Mutating a minibinder against alkyl hydroperoxide reductase C

The target is alkyl hydroperoxide reductase C.

Target sequence: MSLIGKAVEDFTANAYHNGKFLSLTQEDFKGKWSVVCFYPADFTFVCPTELEDLQSQYAALKDLGVEVYSVSTDTHFTHKAWHDTSEAIGKIEYIMIGDPSHHISRIFDVLDEEAGLAQRGTFIIDPEGIVQTMEINADGIGRDASILVDKIRAAQYVRQHPGEVCPAKWKEGADTLKPSLDLVGKI

Starting binder: MSREELKKEMGEIIKLYHRKKNYYLREFYRALDEGKITEEEYKRRAKIAGQIFYVLDIIRMRLKGDFSPEEGERYAEILEGLEEELEEELDKLR

Predicted structure:
């Protein structure tokens, strides 16, 4: 079932961030935009490419007021170990959430129950903790983090301009639509 | 053994060893935090535990193709060997 328009369910988790462990809950999504990026596991072949790609967009996302979280079913201890031992992962500045209980992966509906690993799911969450976009990829299909910047700009614009919609391939500064009976049959 | 049964067994192995390697990495961090090992000694141990993850990722990828029970036995033996090595590393910290 789609999570779009629903508040993130309650959770508590430990995370690794900038040399420190921290605890957070779904309340940490409130008051700011959030990207939550699920991946199968630490110490793997494909996941570093996606996490490094997300890091390459991190400055742009922070400039938009977005906090970035990654999630796997590894512990925060495993996230630290990976960050300390991998050149690519050692550059990551965003928050790495551990989900060893599988609870977060279940409430976001991305848990592969047989393997106990998260699928490649990406979520944009607004400042009220409401899911705005979701993308879940099959295991062999890597993600492109540059798409997230455009999606965030559109989501922020629509939130700030009730009654307008961003059409396909919308970039910041482009025209939007304000649906009305006057437009019926004209676009 | 059917492909469905093989996939289920390998899934259980992935879950089991995912928990085991997370356990080792927690214990190695505790040793670092308590001052029992240096950061270099911690990183060495973390890399050994990380090899479990790479083997599990190979299993997961191989299950999409012609993965045989003989292949699974080989990976299980590798995982057991890594586990033995990690248990030896833990014993040194006691």
């Amino acid at each position: 079932m789609s999570l779009i328009g629903k508040a993130v369910e309650d959770f508590t988790a430990n995370a690794y961030h900038n040399g420190k462990f921290l605890s957070l809950t779904q309340e940490d999504f409130k008051g700011k935009w959030s990207v939550v990026c699920f991946y199968p596991a630490d110490f793997t072949f494909v996941c570093p490419t996606e996490l490094e790609d997300l890091q390459s967009q991190y400055a742009a996302l922070k400039d938009l007021g977005v906090e970035v979280y990654s999630v796997s079913t590894d512990t925060h201890f495993t996230h630290k170990a990976w960050h300390d031992t991998s050149e690519a992962i050692g550059k990551i500045e965003y928050i790495m959430i551990g989900d060893p209980s599988h609870h977060i992966s279940r409430i976001f509906d991305v848990l592969d129950e047989e393997a106990g690993l998260a699928q490649r799911g990406t979520f944009i969450i607004d400042p009220e903790g409401i899911v705005q976009t979701m993308e879940i990829n099959a295991d062999g299909i890597g993600r492109d983090a540059s798409i997230l910047v455009d999606k965030i700009r559109a989501a922020q614009y629509v939130r700030q301009h009730p009654g307008e919609v961003c059409p396909a391939k919308w970039k910041e500064g482009a025209d939007t639509l304000k649906p009305s009976l006057d437009l019926v049959g004209k676009i | 053994m059917s492909r469905e049964e093989l996939k289920k067994e390998m899934g259980e192995i992935i879950k089991l060893y995912h928990r085991k390697k997370n356990y080792y990495l927690r214990e190695f961090y505790r040793a670092l935090d308590e001052g029992k090992i240096t950061e270099e000694e911690y990183k060495r141990r973390a890399k050994i535990a990380g090899q479990i993850f790479y083997v599990l990722d190979i299993i997961r990828m191989r299950l999409k193709g012609d993965f045989s029970p003989e292949e699974g036995e080989r990976y299980a033996e590798i995982l057991e060997g890594l586990e033995e090595e990690l248990e030896e590393e833990l014993d040194k910290l006691r």

Nothing here was measured; all structures and effects on binding are computed predictions.

Does mutating Asn22 to Glu and Tyr54 to Glu reduce the binder's affinity? Asn22 hydrogen-bonds to target Thr78, and Tyr54 lies against target Phe43, Thr44 and Phe45. No, predicted affinity stays about level, and the starting design remains the current lead. Glu22 bonds to target Thr75 and Thr78, perhaps offsetting the backbone hydrogen bond lost at binder position 54.

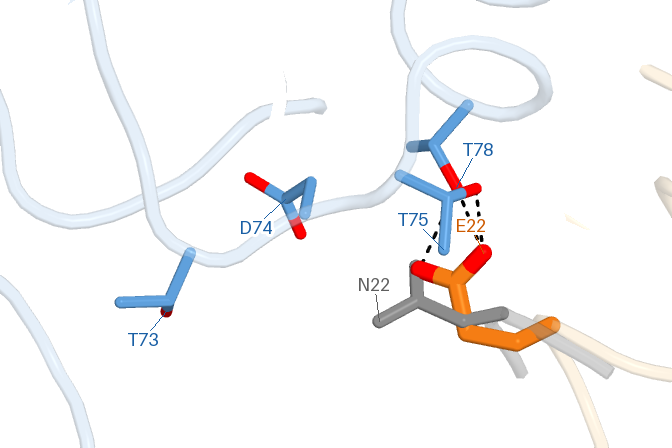
Asn22 to Glu near target Asp74, Thr75 and Thr78, with the old side chain gray, the new one orange and target residues blue. Each close-up shows one of several predicted models, with close polar atoms joined by dashes; the text counts only contacts that most of the models share.

Do Leu25 to Phe and Asp57 to His improve or worsen binding? Leu25 touches target Thr78 and Ala81, while Asp57 bonds to the backbone of target Phe45. Neither; the prediction looks neutral, and the lead stands. Phe25 also reaches target Phe43 and Phe77, which may compensate for the bond His57 lacks here.

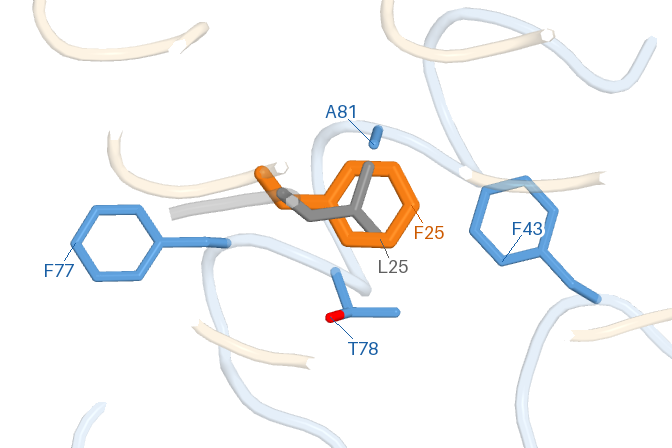
Leu25 to Phe among target Phe43, Phe77, Thr78 and Ala81.

Is His18 to Tyr with Arg26 to Tyr an upgrade? His18 contacts target Thr73, Asp74 and Leu117, and Arg26 rests on target Phe77. No, it is more of a predicted sidegrade and is not kept. Tyr18 gives up a hydrogen bond to target Asp74 but reaches target Ala41, and Tyr26 keeps its partner, apparently an even trade.

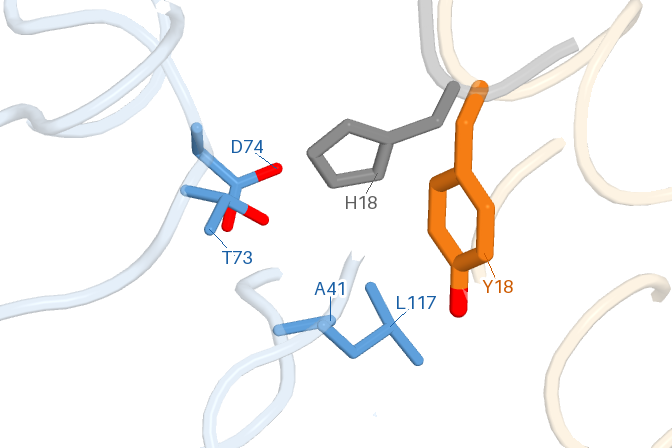
His18 to Tyr near target Ala41, Asp74 and Leu117.

Do His18 to Thr and Ala46 to Tyr reduce affinity? His18 bonds to target Asp74, while Ala46 only grazes target Phe43, Ala81 and Thr85. Yes, predicted affinity falls sharply. No reliable bound arrangement emerges, so contacts cannot explain the loss.

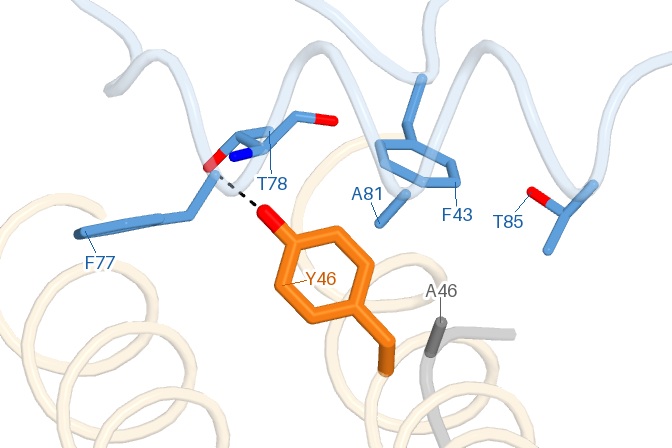
Ala46 to Tyr near target Phe43, Ala81 and Thr85.

Is binding better or worse with Asn22 to Phe and Tyr42 to Thr? Asn22 meets target Thr75 and Thr78, and Tyr42 covers target Ala81 and Asp84. It is predicted to be far worse. Phe22 cannot make the side-chain bond to target Thr78, and Thr42 has no lasting contact; either loss could matter.

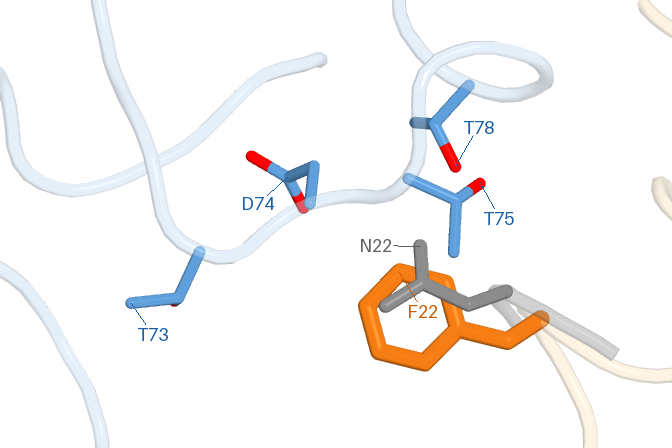
Asn22 to Phe beside target Asp74, Thr75 and Thr78.

Do Gly50 to Tyr and Tyr54 to Glu make an upgrade? Gly50 hardly reaches target Phe43, to which Tyr54 bonds backbone to backbone. No, a predicted downgrade. Tyr50 bonds to target Ala81 and Thr85, but Glu54 nearly loses contact. Bulk at position 50 may disturb how the binder's second helix sits.

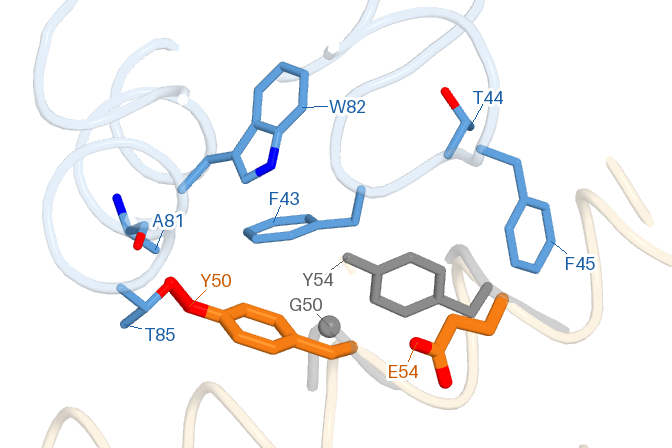
Gly50 to Tyr and Tyr54 to Glu near target Phe43, Phe45, Ala81 and Thr85.

Does affinity drop with His18 to Ser and Tyr42 to Glu? The old residues touch target Asp74 and Asp84, respectively. Yes, it is expected to drop steeply. Ser18 makes no stable contact. Glu42 forms a salt bridge with target Lys80 but sits near target Asp84, which probably repels it.

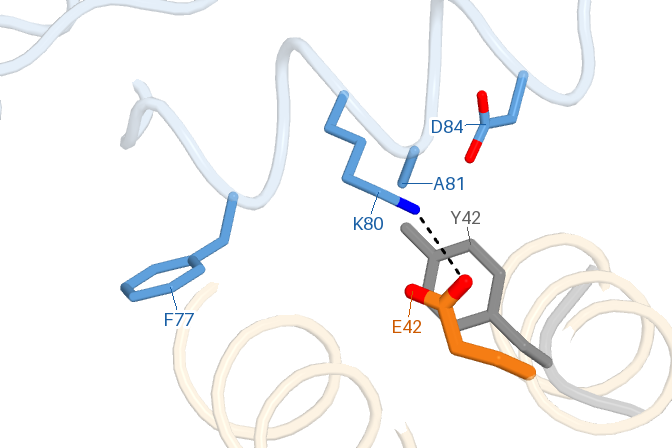
Tyr42 to Glu beside target Lys80, Ala81 and Asp84.

Do Leu25 to Glu and Arg26 to Leu help or hurt? Leu25 sits against target Thr78 and Ala81, and Arg26 against target Phe77. They hurt predicted binding badly. Leu26 retains its partner, while Glu25 bonds to target Thr78 but leaves target Ala81. Placing a charge in this largely nonpolar patch is plausibly costly.

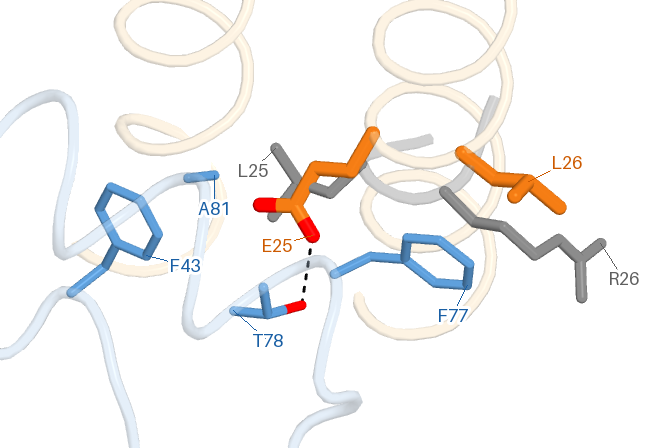
Leu25 to Glu and Arg26 to Leu near target Phe77, Thr78 and Ala81.

Is Gly11 to Tyr with His18 to Gln an upgrade? Gly11 scarcely meets target Glu114 and Ala115, and His18 bonds to target Asp74. Yes, a predicted upgrade, and it becomes the current lead. Tyr11 now lies against target Glu114 and Ala115, while Gln18 only brushes the same loop. The added ring may supply useful packing, though this round cannot separate the two mutations.

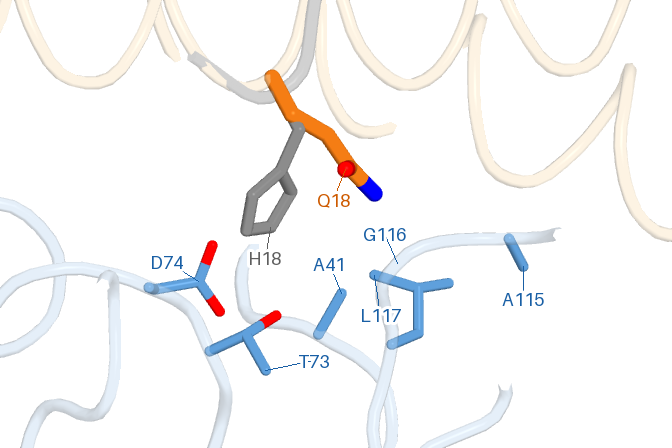
His18 to Gln near target Asp74, Ala115, Gly116 and Leu117.

Do Tyr42 to Leu and Arg60 to Glu reduce the new lead's affinity? Tyr42 touches target Lys80, Ala81 and Asp84, and Arg60 forms a salt bridge with target Asp139. Yes, the predicted reduction is large. The modelled complex is too uncertain to read, so lost packing and charge repulsion are only guesses.

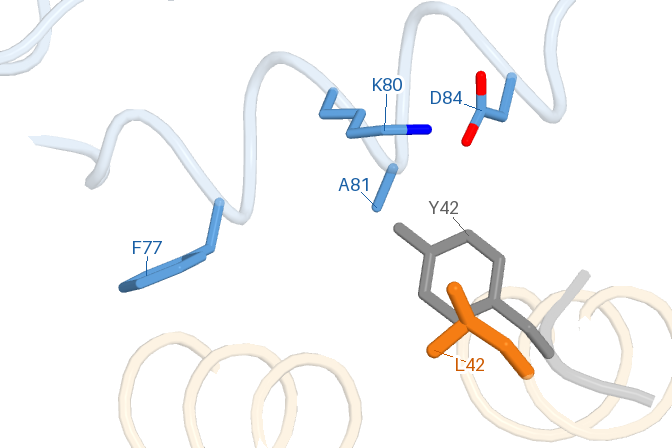
Tyr42 to Leu near target Lys80, Ala81 and Asp84.

Do Tyr11 to His and Tyr29 to Leu improve or worsen binding? Tyr11 contacts target Glu114 and Ala115, and Tyr29 nestles among target Phe21, Phe77 and Lys80. They greatly worsen it in the prediction. His11 keeps only slight contact, and although Leu29 retains its neighbors, the binder's second helix loses contacts, suggesting a shifted fit.

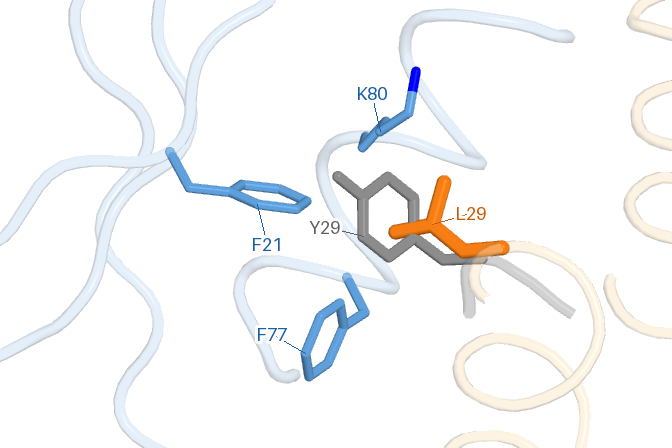
Tyr29 to Leu among target Phe21, Phe77 and Lys80.

Would Arg26 to His with Tyr29 to Phe be an upgrade? Both old residues lean on target Phe77. No, a large predicted downgrade. Both replacements keep their partners, so local contacts offer no explanation, though binder Asn22, Tyr42 and Lys43 lose some packing.

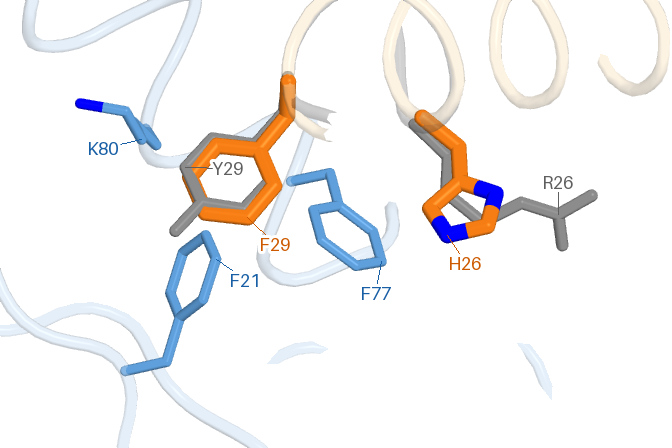
Arg26 to His and Tyr29 to Phe near target Phe21, Phe77 and Lys80.

Do Lys47 to Ser and Gly50 to Tyr lower affinity? Lys47 rests on target Thr85, and Gly50 skims target Phe43. Yes, computed affinity is far lower. Tyr50 presses against target Phe43, Ala81 and Thr85, while binder Ser47 and Tyr42 lose their hold. The new ring may gain its contacts at Tyr42's expense.

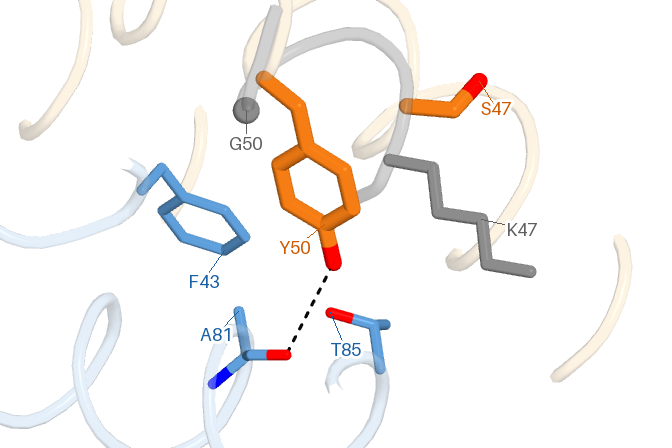
Lys47 to Ser and Gly50 to Tyr near target Phe43, Ala81 and Thr85.

Do Lys21 to Tyr and Asp57 to Trp strengthen or weaken binding? Lys21 pairs with the charge of target Asp74, and Asp57 bonds to the backbone of target Phe45. They are predicted to weaken it. Trp57 lies against target Ala41 and Thr44, but both polar links disappear, a likely cause of the decline.

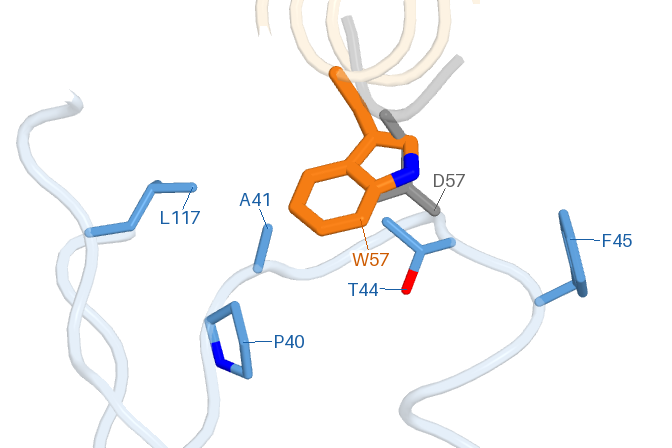
Asp57 to Trp near target Ala41, Thr44 and Phe45.

Is Tyr11 to Asn with Gly50 to Glu a step up? Tyr11 covers target Glu114 and Ala115, while Gly50 sits just within reach of target Phe43. No, a predicted step down. Asn11 trades packing for a hydrogen bond to target Glu114. Glu50 meets target Phe43 as binder Tyr54 loses its backbone bond there, possibly through crowding.

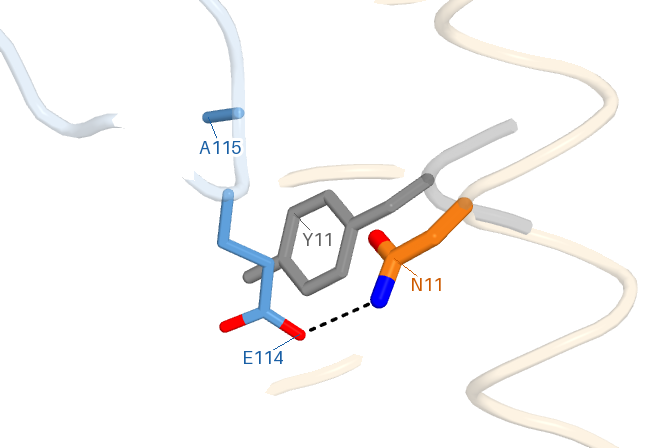
Tyr11 to Asn beside target Glu114 and Ala115.

Do Arg26 to Glu and Phe53 to Gly reduce affinity? Arg26 touches target Phe77, and Phe53 lies against target Asp42, Phe43 and Thr78. No, they raise predicted affinity, and both join the current lead. Glu26 keeps its partner, and Gly53 makes little contact. Binder Gln18 and Asn22 gain hydrogen bonds to target Asp74, and binder Lys21 gains one to the backbone of target Asp42. Removing the ring may let the first helix settle closer, though neither mutation is tested alone.

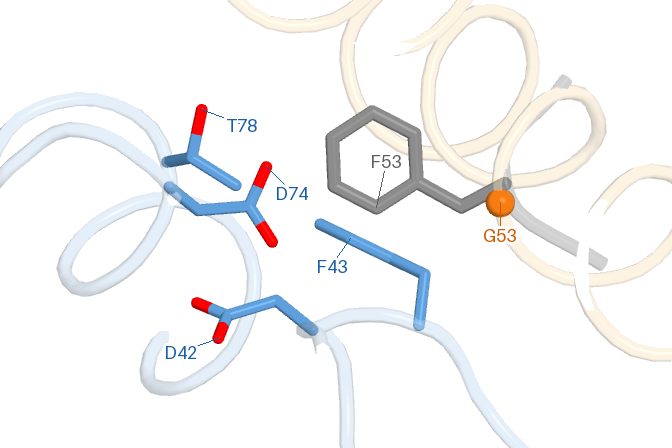
Phe53 to Gly near target Asp42, Phe43, Asp74 and Thr78.

Do Arg30 to Lys and Asp57 to His improve or worsen binding? Arg30 grazes target Phe77, and Asp57 contacts target Thr44 and Phe45. Neither; the pair is modelled as neutral and is not kept. Lys30 has no persistent contact, while His57 preserves the backbone bond to target Phe45 and adds target Val46, apparently filling the same role.

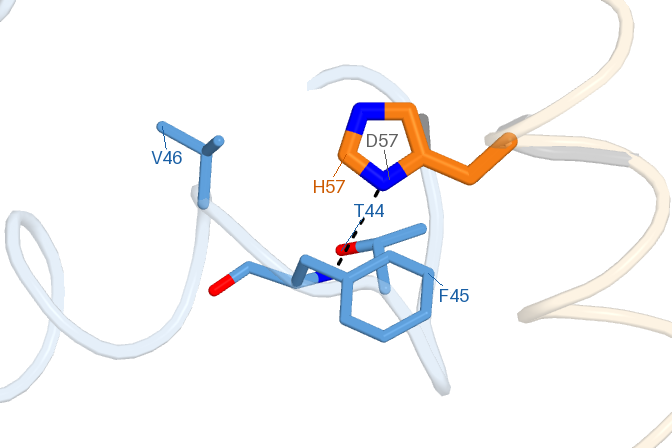
Asp57 to His beside target Thr44, Phe45 and Val46.

Is Glu26 to Lys with Arg60 to Val an upgrade? Glu26 rests on target Phe77, and Arg60 sits by target Pro40, Arg120 and Asp139. No, a predicted sidegrade that leaves the lead unchanged. Lys26 keeps its contact, and Val60 merely brushes target Leu117. Losing the salt bridge to target Asp139 may be balanced by less repulsion from target Arg120.

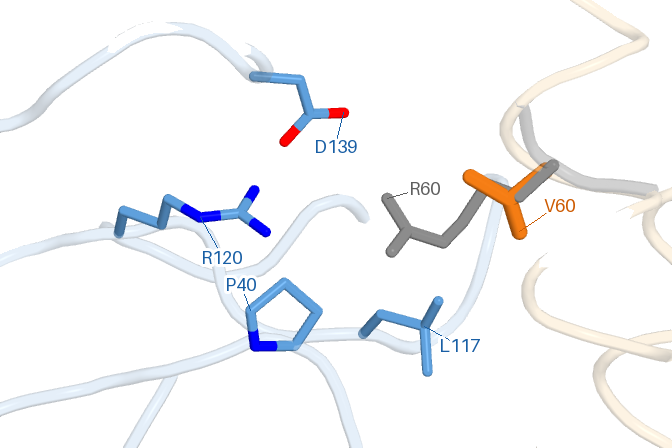
Arg60 to Val near target Pro40, Leu117, Arg120 and Asp139.

Which design is best overall? It carries Gly11 to Tyr, His18 to Gln, Arg26 to Glu and Phe53 to Gly. It is predicted to bind far better than the start, with a confidently modelled interface.

Final binder: MSREELKKEMYEIIKLYQRKKNYYLEEFYRALDEGKITEEEYKRRAKIAGQIGYVLDIIRMRLKGDFSPEEGERYAEILEGLEEELEEELDKLR

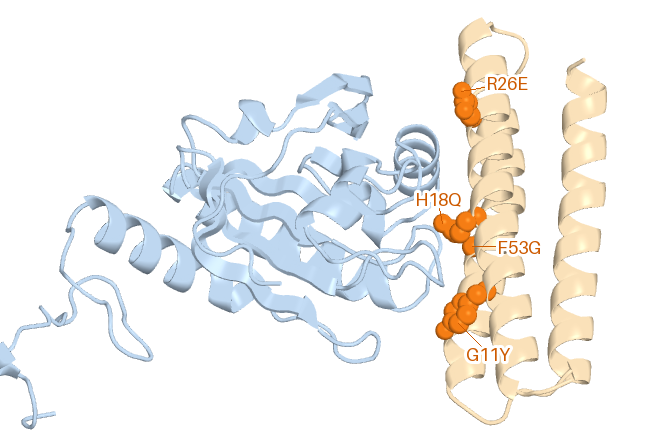
The final complex, with the target pale blue, the binder pale orange and side chains that differ from the start as orange spheres.

What does this target want from a binder? Because the mutations come in pairs, preferences at single positions are inferences. On the binder's first helix, the predictions favor Tyr11 against target Glu114 and Ala115, and hydrogen-bond donors Gln18, Lys21 and Asn22 around target Asp74. They also favor a nonpolar Leu or Phe at position 25, and Tyr29 against target Phe21, Phe77 and Lys80. Binder position 26 appears to accept either charge.

On the second helix, they favor Tyr42 against target Ala81 and Asp84, with small residues at binder positions 46, 50 and 53. Binder Tyr54 and Asp57 hold the target loop from Phe43 to Phe45, although Glu54 and His57 each appear in neutral variants.

The predictions argue against replacing binder Tyr11, Tyr29 or Tyr42, putting Glu at position 25, enlarging positions 46 or 50, or trading the polar links of Lys21 and Asp57 together for large aromatic rings.